Designing a minibinder for a DUF3303 domain-containing protein

The surface this binder covers lies mostly on two helical stretches of the target, a DUF3303 domain-containing protein from Actinomycetota, where small glycines and alanines sit among charged and aromatic side chains. The binder is a helical miniprotein of 94 residues. All structures and binding effects described here come from prediction, not measurement.

Target sequence: MPEFRLCHHHTPDECGAAVASWRGSTSPLRGRPATASCAFGGHHVWWDVEADDREAALSLLPGFVAHRTEVVRVTALDIP

Starting binder: GLFRGMSKEEFAKKVEEEAERILEHVERAARELGIEKFLKAMENGNANEAVYVFAAILVQNNEKAKEEYKGLSPDAYVDKALELLFEVLVELEQ

Each round makes one replacement in the best design so far and is judged against that design.

Consider D79S, in the binder's sixth helix. Does it raise, lower or preserve predicted binding? It lowers it sharply, and Asp79 stays. The aspartate forms a salt bridge with the target's Arg23, whereas serine makes no steady contact. A short, neutral side chain apparently cannot stand in for that negative charge.

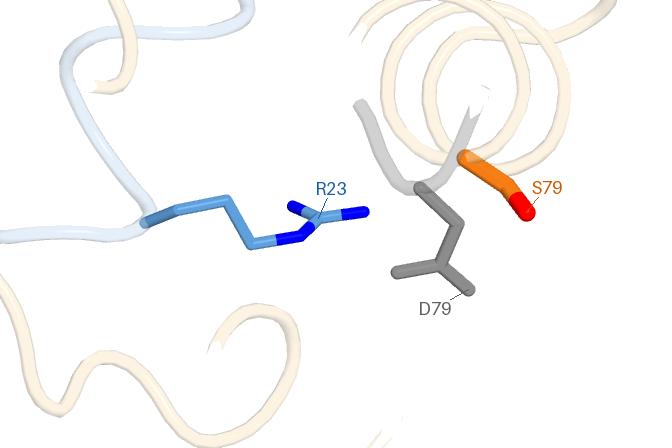
D79S beside the target's Arg23, with the old side chain gray, the new one orange and target residues blue. The close-ups each come from a single predicted structure, whose polar contacts are dashed; the text follows the consensus of the predictions, so the two can differ.

Does N44E, in the third helix, improve predicted recognition of the target? Yes, and it enters the best design so far. Asparagine rests against the target's Gly63 and His67. Glutamate gives up Gly63, keeps His67 and adds a salt bridge to the target's Arg68, the likely source of the gain.

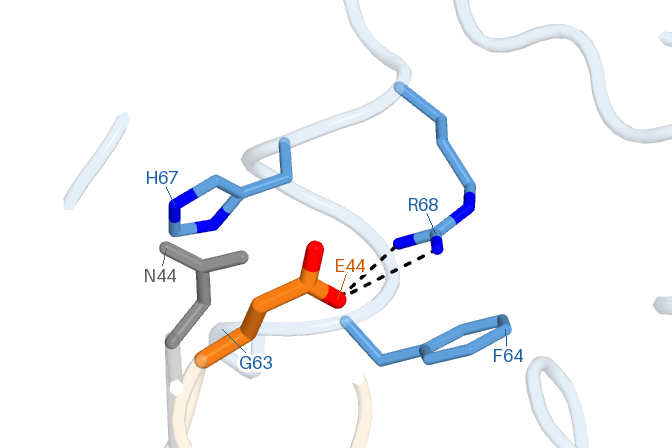
N44E with the target's Gly63, Phe64, His67 and Arg68.

May I ask whether N48K, in the fourth helix, loosens the binder's hold? No, the predicted hold becomes firmer, and Lys48 is carried forward with Glu44. Both asparagine and lysine lie against the target's Gly24, so the benefit may be indirect. The binder's Asn46 gains a hydrogen bond to the Gly24 backbone, and its Glu49 shifts from Gly24 toward the target's Ser21 and Gly63.

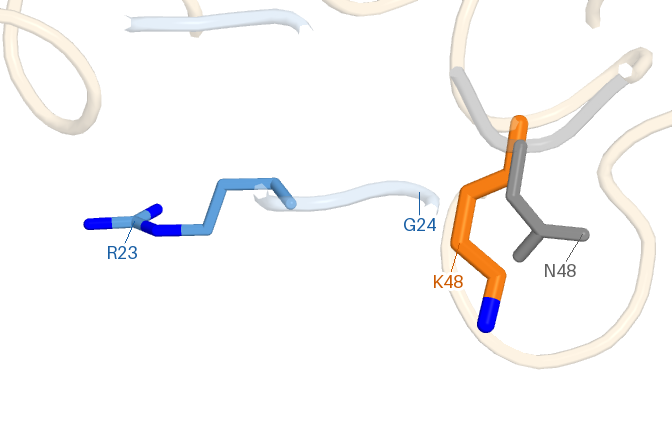
N48K with the target's Arg23 and Gly24.

Consider N46Q, in the loop before the fourth helix. What happens to predicted binding? It falls, so Asn46 remains. Glutamine loses asparagine's hydrogen bond to the backbone of the target's Gly24 and finds no lasting partner. Both carry an amide, which suggests that the shorter reach suits this spot.

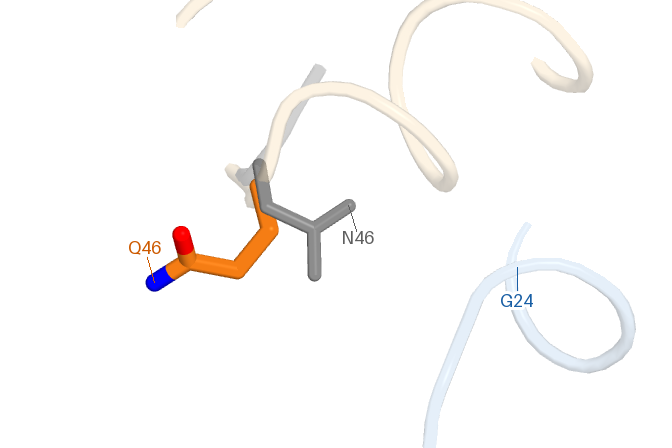
N46Q near the target's Gly24.

Does E49M, in the fourth helix, bring better recognition? No, predicted recognition is much worse, and the replacement is dropped. Glutamate fits against the target's Ser21, Pro62 and Gly63 and hydrogen-bonds to the backbone of Gly63 and Phe64. Methionine still touches Ser21, Gly63 and Phe64 but makes neither bond, probably because it has no oxygens to offer the backbone NH groups.

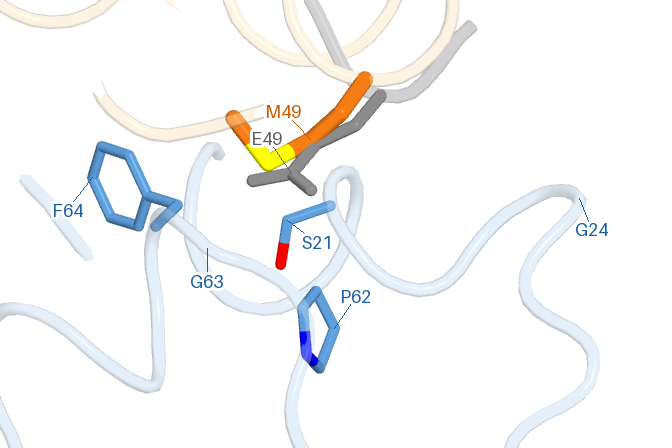
E49M with the target's Ser21, Gly24, Pro62, Gly63 and Phe64.

Would E49H reduce the hold on the target? Yes, the modelled hold is reduced, and Glu49 stays. Histidine contacts the target's Ser21, Pro62 and Phe64 and keeps the hydrogen bond to the Phe64 backbone, but loses the one to Gly63. Its ring seems only a partial substitute for a carboxylate.

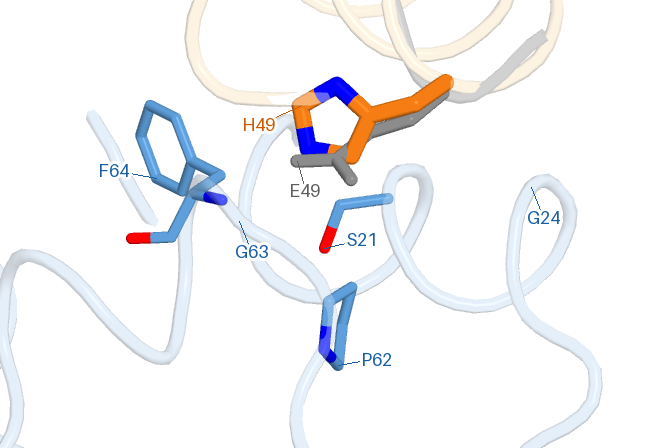
E49H with the target's Ser21, Gly24, Pro62, Gly63 and Phe64.

Take E44S. Does predicted binding rise, fall or hold steady? It falls, and Glu44 is retained. Serine touches the target's Gly63 and His67, as the original asparagine does, and gives up the salt bridge to Arg68. Both neutral residues trail glutamate, supporting the idea that its charge matters here.

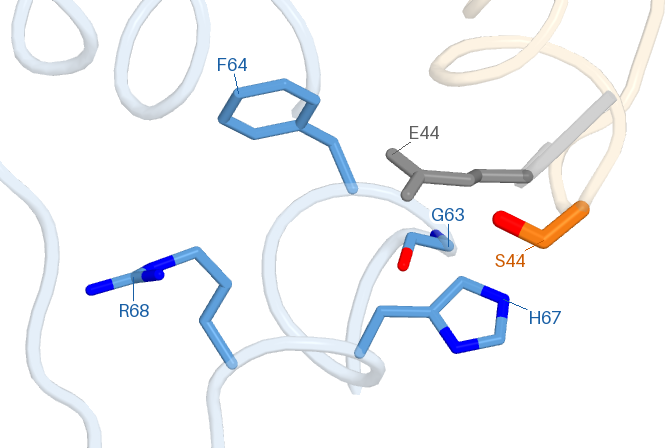
E44S with the target's Gly63, Phe64, His67 and Arg68.

Is recognition improved by Y52Q, in the fourth helix? No, it is predicted to worsen greatly, and Tyr52 stays. Tyrosine lies across the target's Ala20 and Arg23, while glutamine only grazes Arg23. The whole binder shifts, and its Asn46 and Lys48 lose contact with the target's Gly24. The broad ring may help keep the binder seated.

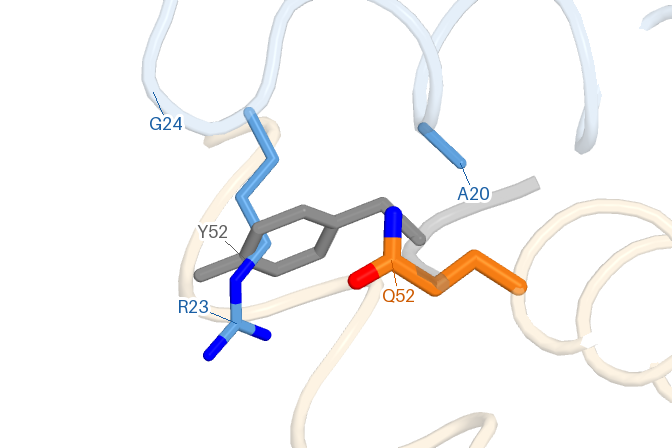
Y52Q with the target's Ala20, Arg23 and Gly24.

Might E49D weaken the binder's grip? Yes, the predicted grip weakens, and the replacement is set aside. Aspartate keeps the negative charge but only brushes the target's Ser21, Gly24, Pro62 and Gly63, without glutamate's backbone hydrogen bonds. Being one carbon shorter, it probably cannot reach them.

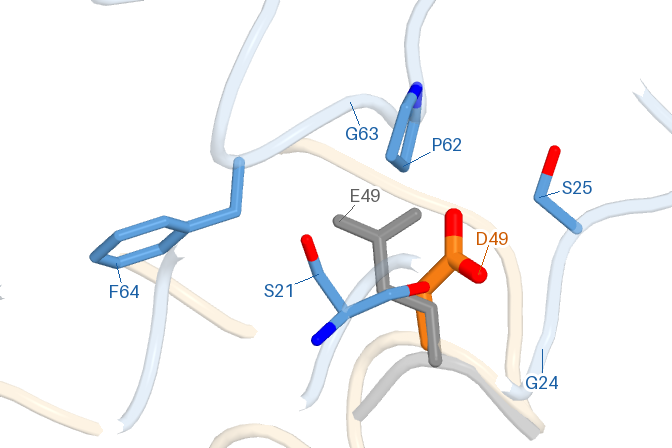
E49D with the target's Ser21, Gly24, Ser25, Pro62, Gly63 and Phe64.

Consider A56M, further along the fourth helix. Which way does predicted binding move? Down, so Ala56 remains. Alanine nestles against the target's Gly16 and Ala17, and methionine extends to Ala20 as well. However, the binder's Gln60 and Tyr77 lose their contacts with the target's Asp13 and Gly16, respectively. The extra bulk may prop apart closely fitted helices.

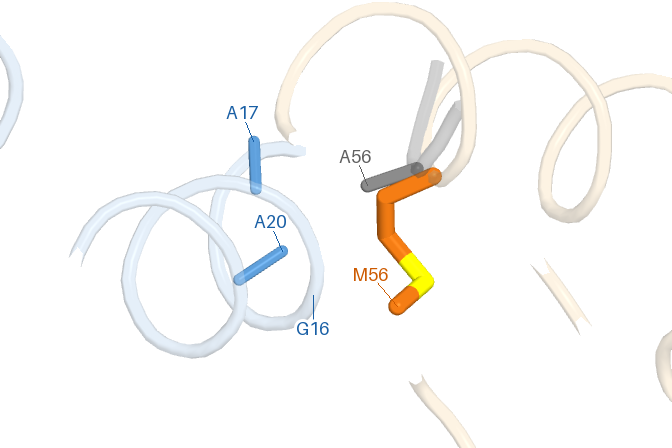
A56M with the target's Gly16, Ala17 and Ala20.

Does K37N, in the third helix, improve recognition? No, predicted recognition is about the same, and the best design so far keeps Lys37. Lysine forms a salt bridge with the target's Asp13, while asparagine has no steady contact. The binder's Gln60 gains a hydrogen bond to Asp13, which may compensate, or the bridge may simply contribute little.

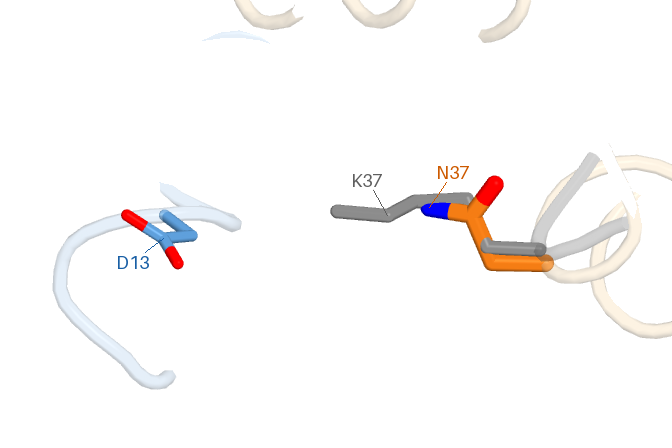
K37N near the target's Asp13.

Does V78L, in the sixth helix, reduce how well the binder holds on? Yes, the predicted hold is greatly reduced, and Val78 stays. Both side chains meet the target's Ala20 and Arg23. With leucine, though, the binder's Asn46 loses its hydrogen bond to the target's Gly24, and its Glu49 slips off the target's Ser21 and Gly63. The larger residue may disturb the fit well beyond its own site.

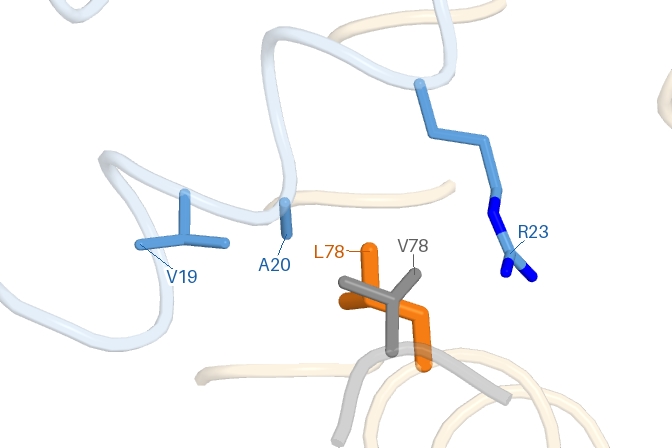
V78L with the target's Val19, Ala20 and Arg23.

Now take E49I. Is predicted binding raised, lowered or preserved? It is lowered steeply, and the replacement is discarded. Isoleucine sits against the target's Ser21, Gly24 and Ser25, abandoning glutamate's hydrogen bonds to Gly63 and Phe64. The binder's Ala41 and Glu44 also lose touch with the target's Phe64 and His67, respectively. Like methionine, this nonpolar residue seems ill suited to a site that offers backbone hydrogen bonds.

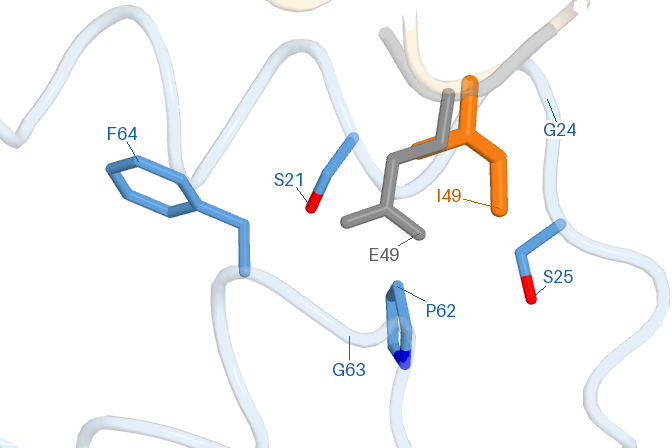
E49I with the target's Ser21, Gly24, Ser25, Pro62, Gly63 and Phe64.

Does P74Y, in the sixth helix, confer better recognition? No, computed recognition worsens, and Pro74 is kept. Proline hardly reaches the target's Val19, whereas tyrosine settles against it. The binder's Lys37 and Glu49 lose contact with the target's Asp13 and Gly63, respectively, but these changes do not clearly explain the decline.

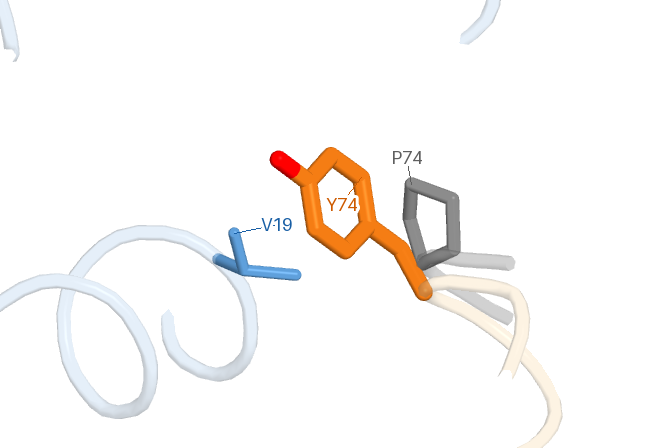
P74Y beside the target's Val19.

May I ask whether Y52L loosens the hold? Yes, the predicted hold is looser, and Tyr52 remains. Leucine still meets the target's Ala20 and Arg23, but the binder's Asn46 loses its hydrogen bond to the target's Gly24, and its Glu49 leaves the target's Ser21. A nonpolar side chain alone seems unable to match the flat ring.

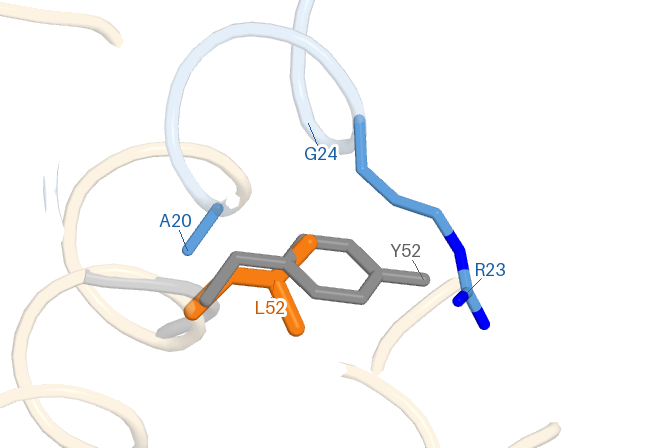
Y52L with the target's Ala20, Arg23 and Gly24.

Consider Y52I. Does it raise, lower or preserve predicted binding? It lowers it greatly and is not adopted. Isoleucine also keeps tyrosine's contacts with the target's Ala20 and Arg23, but the binder's Glu49 and Ala56 lose the target's Gly63 and Gly16, respectively. Ring shape again appears to matter, though the contacts do not establish why isoleucine fares worse than leucine.

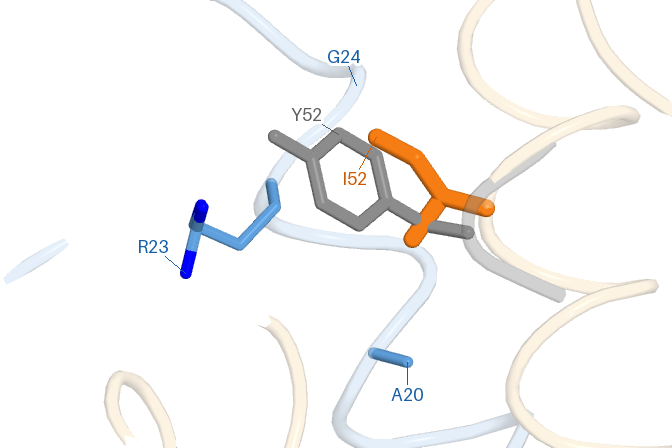
Y52I with the target's Ala20, Arg23 and Gly24.

The best design overall carries N44E and N48K. It is predicted to bind far better than the starting design, and its interface is modelled with confidence.

Final binder: GLFRGMSKEEFAKKVEEEAERILEHVERAARELGIEKFLKAMEEGNAKEAVYVFAAILVQNNEKAKEEYKGLSPDAYVDKALELLFEVLVELEQ

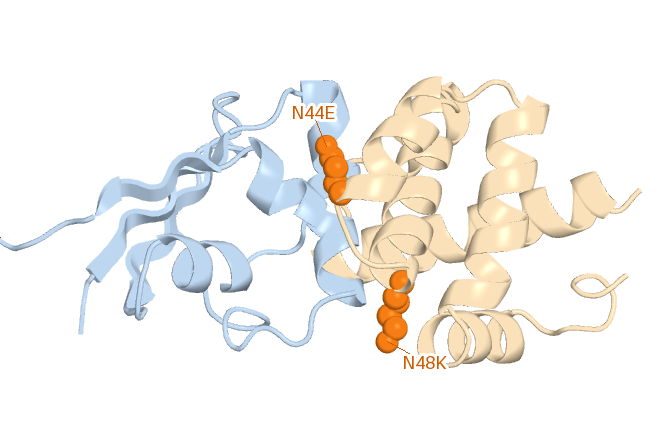
The final complex, with the target pale blue, the binder pale orange and the side chains that differ from the start as orange spheres.

What, then, does this target want from a binder? The predictions favor acidic side chains facing its arginines: the binder's Asp79, alongside Asp75, at the target's Arg23, and the binder's Glu44 at the target's Arg68. They favor glutamate at binder position 49, long enough to reach the target's Gly63 and Phe64 backbone, and asparagine at 46 for the backbone of the target's Gly24, with lysine at 48 alongside. Along the target's helix from Gly16 to Arg23, they favor an aromatic tyrosine at binder position 52, a small alanine at 56 and a compact valine at 78.

The predictions argue against neutral residues at binder positions 44 and 79, nonpolar or shorter ones at 49, loss of the ring at 52, and extra bulk at 46, 56, 74 or 78. The salt bridge from the binder's Lys37 appears dispensable. On this surface, a side chain that touches more of the target does not necessarily give better predicted binding.